# An antibody Fv against a Thiotrichales nucleotidyltransferase domain

The surface in front of us was mostly helical: a stretch of charged and polar side chains, interspersed with leucines and tyrosines and bordered by a histidine-bearing loop. It belonged to a polymerase beta nucleotidyltransferase domain-containing protein from Thiotrichales, and an antibody Fv covered it with both chains.

Target sequence: MMNTETILTQLKQFKQQYAQQYHLKSLGIFGSHARHQATSSSDIDIFFETDTPNLLTTARLQQELTELLHCRVDLIRLRPSMNPKLKAHIISEAIYV

Starting design: VH: EVQLVQSGAEVKKPGASVKVSCKASGYTFTNPIIHWVRQAPGQGLEWMGRIFFVDGYTNYAQKFQGRVTMTRDTSISTAYMELSRLRSDDTAVYYCARKLLAYWGQGTLVTVSS VL: QSVLTQPPSVSEAPRQRVTISCSGSSSNIGSGSVHWYQQLPGKAPKLLIYYNNNRQAGVSDRFSGSKSGTSASLAISGLQSEDEADYYCAARVPSTRTWVFGGGTKLTVL

Backbone model:
Amino acid sequence: MMNTETILTQLKQFKQQYAQQYHLKSLGIFGSHARHQATSSSDIDIFFETDTPNLLTTARLQQELTELLHCRVDLIRLRPSMNPKLKAHIISEAIYV
Amino acid sequence: EVQLVQSGAEVKKPGASVKVSCKASGYTFTNPIIHWVRQAPGQGLEWMGRIFFVDGYTNYAQKFQGRVTMTRDTSISTAYMELSRLRSDDTAVYYCARKLLAYWGQGTLVTVSS
Amino acid sequence: QSVLTQPPSVSEAPRQRVTISCSGSSSNIGSGSVHWYQQLPGKAPKLLIYYNNNRQAGVSDRFSGSKSGTSASLAISGLQSEDEADYYCAARVPSTRTWVFGGGTKLTVL
């Protein structure tokens, strides 16, 4: 299992190389990996922002990130209209790359 | 644990096509990306392409562009690789793989001979 | 011709250390990461090292990897006879969204 530092390094490289392709304004982690509490069975919780939301693009992004991180990825788009408790939770733990 | 099980060996003549299948079994909530890699006898590994299960999007190595077609059937968790206009130097073991090429199928020998 | 260059073979005595090199370019190793695979005779390849220096689950800590610029190395310490295999490096090519392999290195434990 990758540690948080490796996850962030790979996500930073991914954003640099593919942000235009996936229309990424932001990319980062939250959840157990961001809190340094992840176990070998933990999913990686990832958030992103985009000005051009698209379900197919999001589905491809999830698949690509799952391959990239060698682990199951829970991908969430941050948006103004989301549950405000969930948004506040993500932001409170967020590590942006 | 995810297993990749491939179709059986095939013998083809030059000019024919071959279609190899790769069935994913086990726990797979996420739609995978399936890669195809071949290895000619006594030779190294050669990446051919990949397919996204979610929508069938593909990336092919330039060498195979125009001869290879990768497809999938999500209802049976199966990927397919079809190689056309076969030549004797296409004789190889064809593998499917996933997750940074960490999980590999058992390989499918395709022999092209006249 | 393989895109990534590896020595065709290396050999070393049991219990010793060996390194296997992998040379690429700015378009592959230089802009990304390297992964390493072991292939025993008649078997499918097995992932050993991913992202330069991360061991896959179940891989012995005798295996380690490193990267510098456009080159990478796999090191195997405490060599054992079961380490005799072919070893391949691989890298992504971000600009074409493809993968490339090295030509492979046959390791012999003498």

Every structure here was computed, so each effect on binding is a prediction, not a measurement. A script chose the substitutions and made each mutant from the incumbent, the best design up to that point. Residues were numbered sequentially along each chain, without an antibody numbering scheme.

## 1. Light-chain N54L

We began in CDR-L2, where light-chain N54 only grazed target T6. Leucine brought no appreciable predicted change, and the starting design stayed. The new side chain rested against target M2, but this hydrophobic contact was perhaps too peripheral to matter.

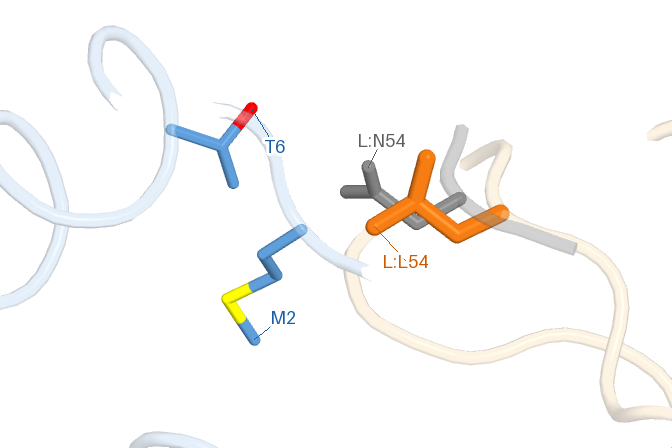
Light-chain N54L beside target M2 and T6, with the old side chain gray, the new one orange and target residues blue. In every panel, a dashed line is a polar contact in that particular model; only those that persist from model to model count as bonds in the text.

## 2. Heavy-chain F52D

In CDR-H2, heavy-chain F52 lay across target R60, Q63 and E64. Aspartate produced a large predicted loss. The mutant could not be placed reliably, so I can only suggest that it gave up packing surface and brought a negative charge too near target E64.

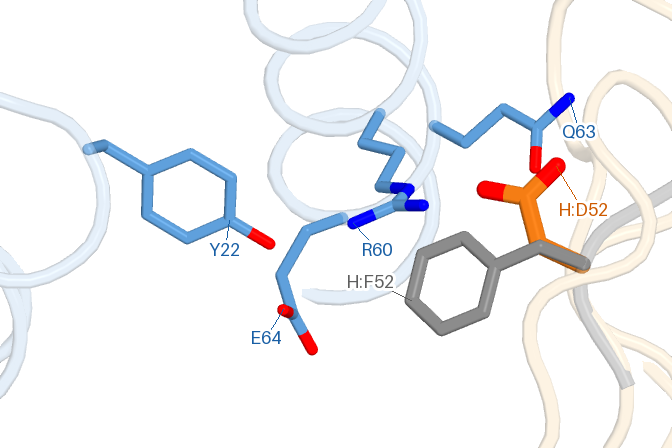
Heavy-chain F52D, overlaid on the earlier pose, with target R60, Q63 and E64.

## 3. Heavy-chain L100I

Heavy-chain L100, in CDR-H3, leaned on target H70. Its isomer came out about level and was not kept. Isoleucine held that contact and also reached target E67, suggesting that either branched shape fitted.

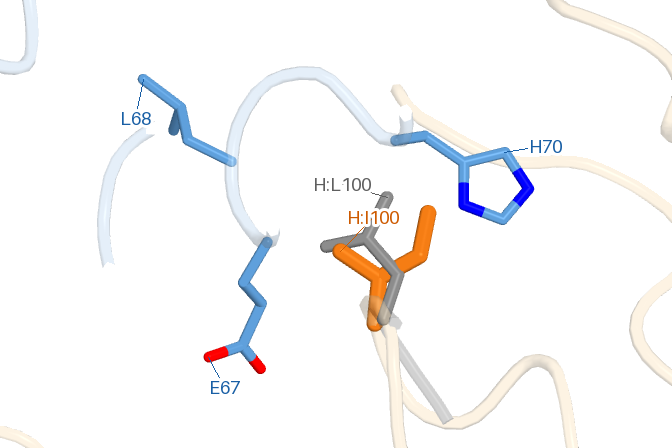
Heavy-chain L100I with target E67, L68 and H70.

## 4. Heavy-chain D55F

Back in CDR-H2, heavy-chain D55 touched target L56 and formed a salt bridge with target R60. The phenylalanine mutant was far inferior by the score. No dependable structure emerged, but a ring that might have suited the leucine could not pair with the arginine's charge, a likely cost.

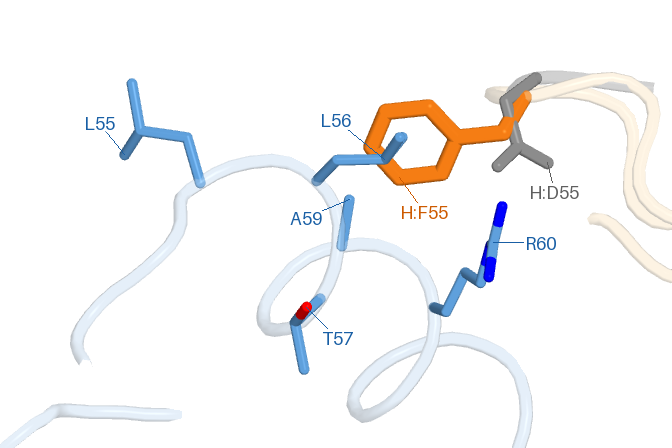
Heavy-chain D55F, overlaid on the earlier pose, near target L56, A59 and R60.

## 5. Heavy-chain F53Y/V54P/Y57F

Three CDR-H2 residues changed together. Heavy-chain F53 had brushed target Q63, heavy-chain V54 had met target A59 and Q63, and heavy-chain Y57 had lain against target R60.

A large predicted loss followed, with no trustworthy placement. Proline restricts the backbone and may have distorted the loop, although its effect was never isolated.

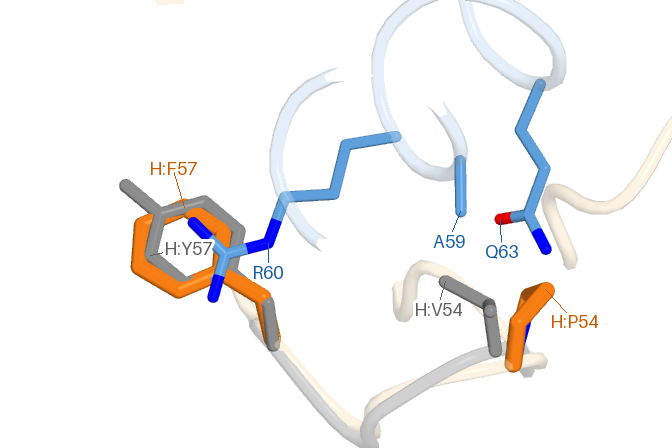
Heavy-chain V54P/Y57F, overlaid on the earlier pose, with target A59, R60 and Q63.

## 6. Heavy-chain F52L

What about leucine in place of heavy-chain F52, the ring over target R60, Q63 and E64? This gave a predicted gain and became the incumbent.

Leucine touched only target R60, but its surroundings shifted. Heavy-chain I33 reached target E64, while light-chain R97 exchanged packing on target Q21 for a hydrogen bond to target Y22 and a salt bridge with E64. Heavy-chain R50 lost its bridge to target E67. A smaller side chain that stayed nonpolar, unlike aspartate, may have let these neighbors settle better.

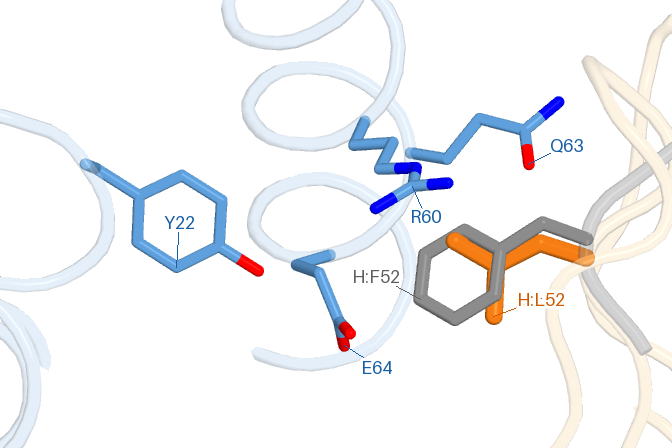
Heavy-chain F52L among target Y22, R60, Q63 and E64.

## 7. Heavy-chain K99R

In CDR-H3, heavy-chain K99 made a backbone hydrogen bond to target E67 and rested on target H70. Arginine was far superior by the score and was carried forward.

It preserved both contacts and added target C71, while heavy-chain Y103 came against H70. Since the charge was unchanged, the longer reach and flat guanidinium group probably suited this target loop.

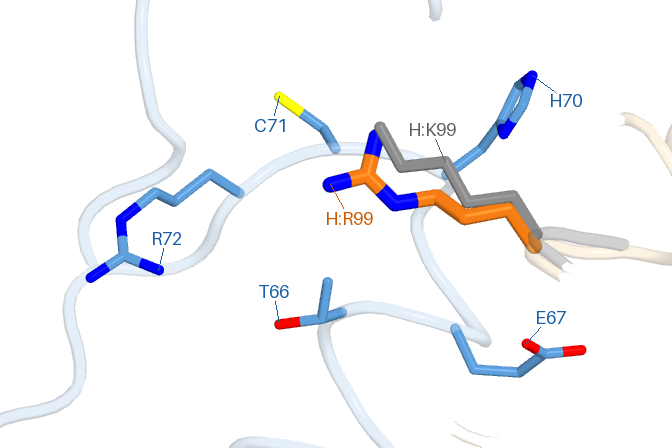
Heavy-chain K99R with target E67, H70 and C71.

## 8. Heavy-chain T30S/D55W and light-chain R97Y

Heavy-chain T30, in CDR-H1, scarcely reached target R72, while heavy-chain D55 met target L56 and paired with R60. In CDR-L3, light-chain R97 lay on target Y18, hydrogen-bonded to Q21 and Y22, and bridged to E64.

The combination brought a large predicted loss. Serine made no lasting contact, tryptophan kept only target L56, and tyrosine retained the hydrogen bonds while packing against target Y18, Q21 and E64. Both salt bridges vanished, and heavy-chain R50 sat near the like-charged target R60, so electrostatics offered a plausible explanation.

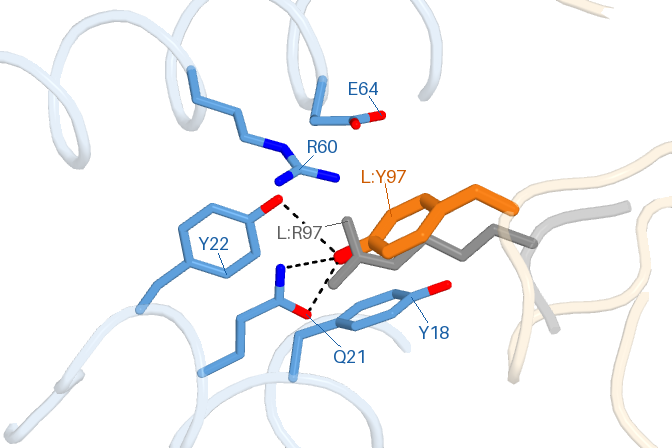
Light-chain R97Y with target Y18, Q21, Y22, R60 and E64.

## 9. Heavy-chain F53Q and light-chain S33T/Y51M

Heavy-chain F53 skimmed target Q63, as light-chain S33 in CDR-L1 did target Q10. Light-chain Y51, in CDR-L2, nestled among target M2, T6, Q10 and L68 and hydrogen-bonded to the L68 backbone.

By the score, this mutant was inferior. Glutamine and threonine remained marginal, while methionine touched target M2, Q10 and L69 without that hydrogen bond. Bonds from heavy-chain R99 to target E67 and light-chain R92 to target Y18 also disappeared. Removing the tyrosine was a plausible but unproven cause.

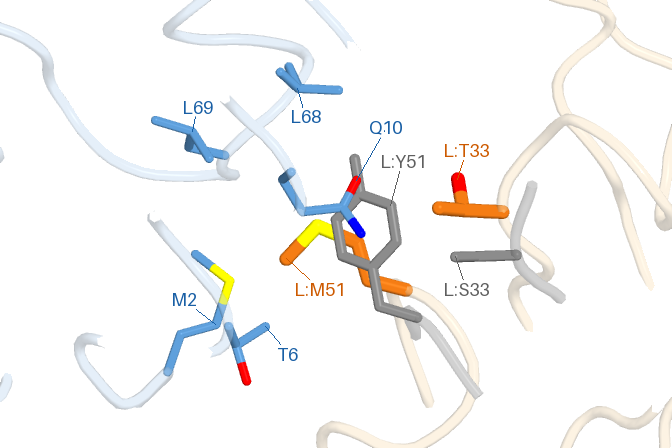
Light-chain S33T/Y51M with target M2, T6, Q10, L68 and L69.

## 10. Heavy-chain L52F/Y57F and light-chain R97Y

Heavy-chain L52 and Y57 both touched target R60, and light-chain R97 engaged target Y18, Q21, Y22 and E64. The result was essentially a tie, leaving the incumbent in place.

Both phenylalanines met target R60, the one at position 52 also reached E64, and tyrosine kept only target Y18. Other contacts came and went, including the loss of heavy-chain R99's bond to target E67. Opposing effects may have canceled.

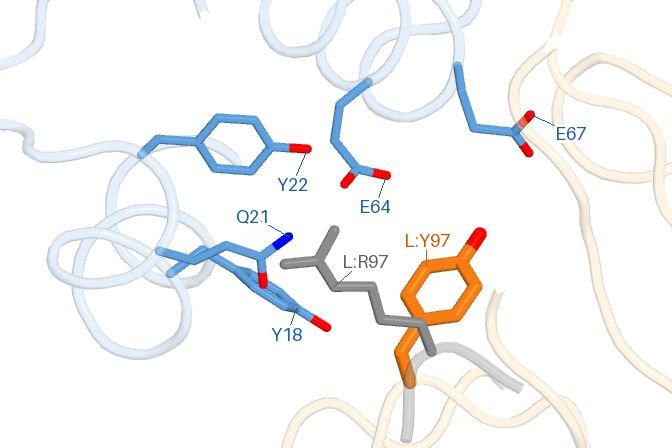
Light-chain R97Y near target Y18, Q21, Y22, E64 and E67.

## 11. Heavy-chain V54L/R99H and light-chain Y51W

Heavy-chain V54 sat against target R60 and Q63, heavy-chain R99 against target E67, H70 and C71, and light-chain Y51 against target M2, T6, Q10 and L68.

Here the predicted loss was large, and the pose too uncertain to read. Added bulk at two packed positions, the missing arginine, or both could have been responsible.

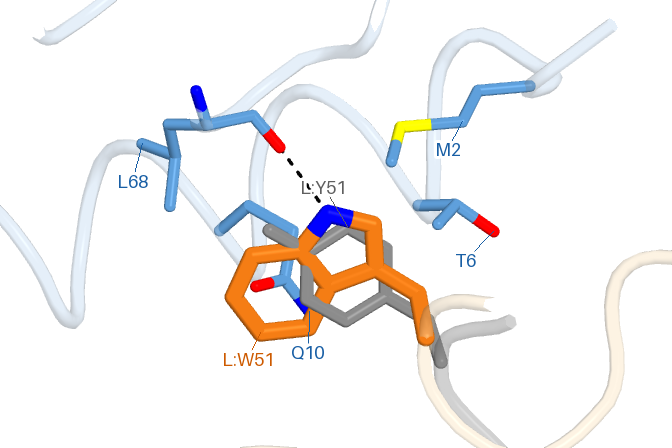
Light-chain Y51W with target M2, T6, Q10 and L68.

## 12. Light-chain S33D/Q56E/R97Y

Light-chain S33 hardly touched target Q10, while light-chain Q56, in CDR-L2, packed against and hydrogen-bonded to target H70. Light-chain R97 still engaged target Y18, Q21, Y22 and E64.

This mutant was superior by the score, and all three substitutions entered the incumbent. Aspartate hydrogen-bonded to target Q10, glutamate maintained both H70 contacts, and tyrosine kept target Y18 and the bond to Q21. Carboxylates are good hydrogen-bond acceptors, which may have outweighed the lost salt bridge, but the credit belonged to the set.

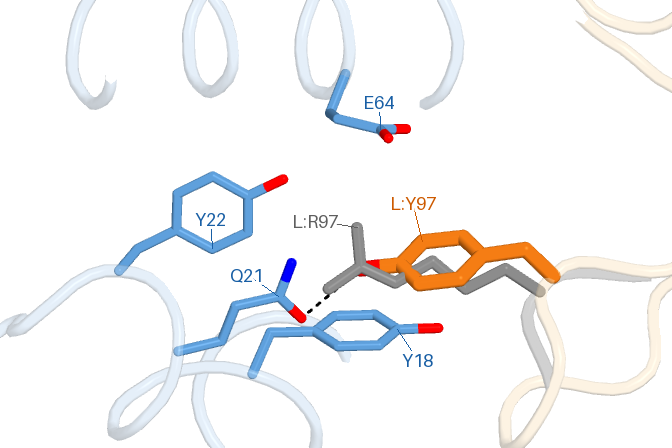
Light-chain R97Y beside target Y18, Q21, Y22 and E64.

## 13. Light-chain Y50W

The framework residue light-chain Y50 spanned target M2 and H70. Tryptophan led to a predicted loss. It kept only M2, and light-chain E56 also stopped packing against H70. The larger ring may have disturbed the fit around that histidine, despite a new backbone bond from heavy-chain N31 to target Q63.

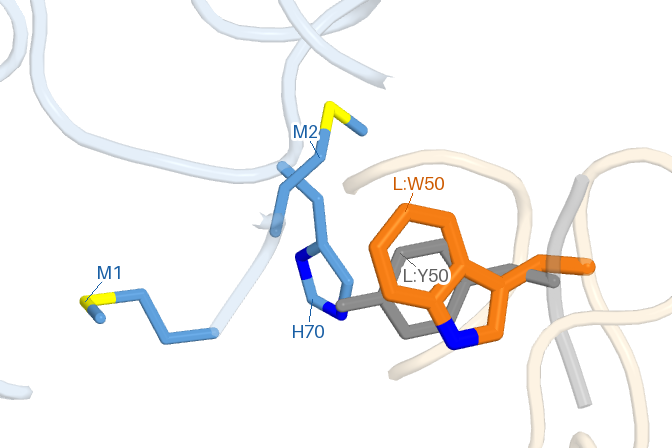
Light-chain Y50W with target M1, M2 and H70.

## 14. Heavy-chain Y57F

By now, heavy-chain Y57 made only glancing contact with target R60. Removing its hydroxyl left the prediction practically unchanged, and the incumbent stood. Phenylalanine packed against R60, so the hydroxyl appeared dispensable.

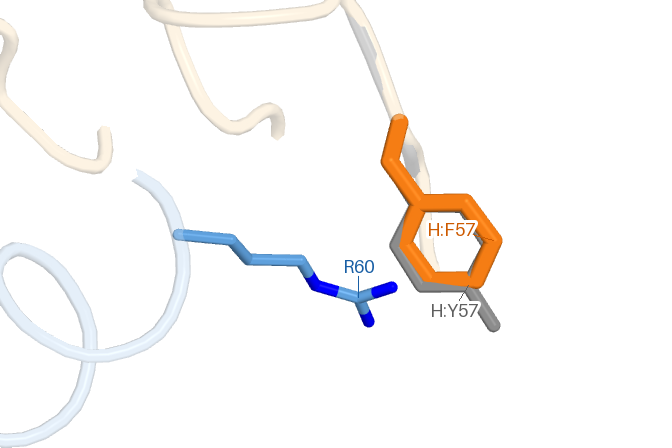
Heavy-chain Y57F beside target R60.

## 15. Heavy-chain R99K

Heavy-chain R99 held its backbone bond to target E67 and lay against target H70 and C71. Returning to lysine caused a large predicted loss.

Lysine still touched H70 and C71, but its backbone bond moved to H70, and heavy-chain N31 gained one to target Q63. Reaching C71 was therefore not enough. Arginine's shape may have mattered, though the contacts did not explain so large a difference.

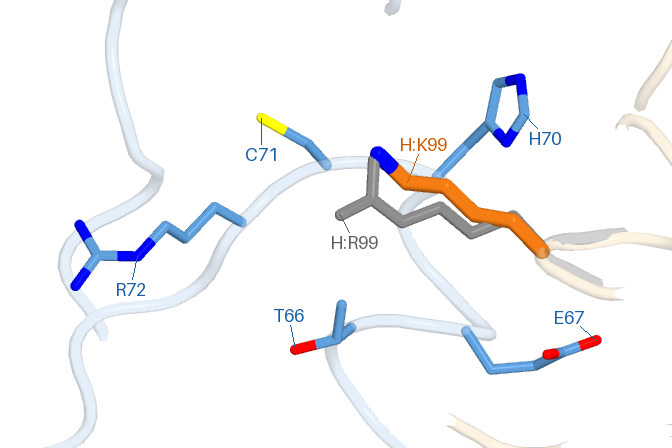
Heavy-chain R99K with target E67, H70 and C71.

## 16. Heavy-chain R99Y

The same heavy-chain R99, contacting target E67, H70 and C71, was exchanged for tyrosine. That proved inferior by the score. The ring met target T66 and H70 but lost C71 and the E67 bond, and heavy-chain Y103 left H70. A flat side chain perhaps reproduced only part of arginine's fit.

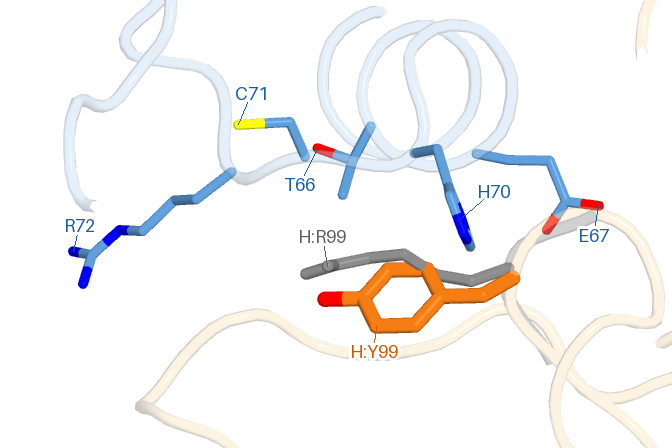
Heavy-chain R99Y with target T66, E67, H70 and C71.

## The final design and what this target wanted

The best design was mutant 12, carrying heavy-chain F52L/K99R and light-chain S33D/Q56E/R97Y. It showed a large predicted gain over the start, with a confidently modeled interface.

Final design: VH: EVQLVQSGAEVKKPGASVKVSCKASGYTFTNPIIHWVRQAPGQGLEWMGRILFVDGYTNYAQKFQGRVTMTRDTSISTAYMELSRLRSDDTAVYYCARRLLAYWGQGTLVTVSS VL: QSVLTQPPSVSEAPRQRVTISCSGSSSNIGSGDVHWYQQLPGKAPKLLIYYNNNREAGVSDRFSGSKSGTSASLAISGLQSEDEADYYCAARVPSTYTWVFGGGTKLTVL

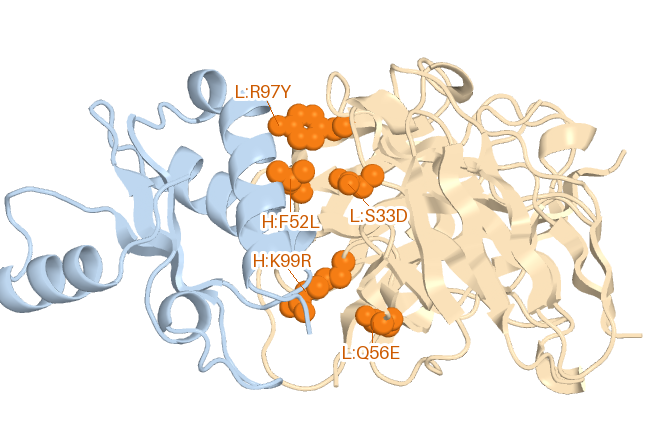
The whole final complex, with the target pale blue, the binder pale orange and side chains that differ from the start as orange spheres.

So what should you take away? Above all, the predictions favored arginine at heavy-chain 99, facing target E67, H70 and C71, over lysine or tyrosine. Around target H70, they preferred tyrosine to tryptophan at light-chain 50 and accepted leucine or isoleucine at heavy-chain 100.

Along the charged helix, they favored aspartate at heavy-chain 55 to pair with target R60, and a nonpolar residue at heavy-chain 52, where leucine beat phenylalanine in the single substitution. Heavy-chain 57 tolerated tyrosine or phenylalanine. Heavy-chain I33, H35 and R50 covered target E64 and E67 but were never varied.

On the light-chain side, the predictions favored D33, E56 and Y97 as a group, hydrogen-bonding to target Q10, H70 and Q21, respectively. Light-chain Y51 and heavy-chain V54 looked worth keeping, though they were replaced only in combinations. Beyond giving up heavy-chain R99, the models argued most clearly against aspartate at heavy-chain 52 and an aromatic ring in place of the salt bridge at heavy-chain 55.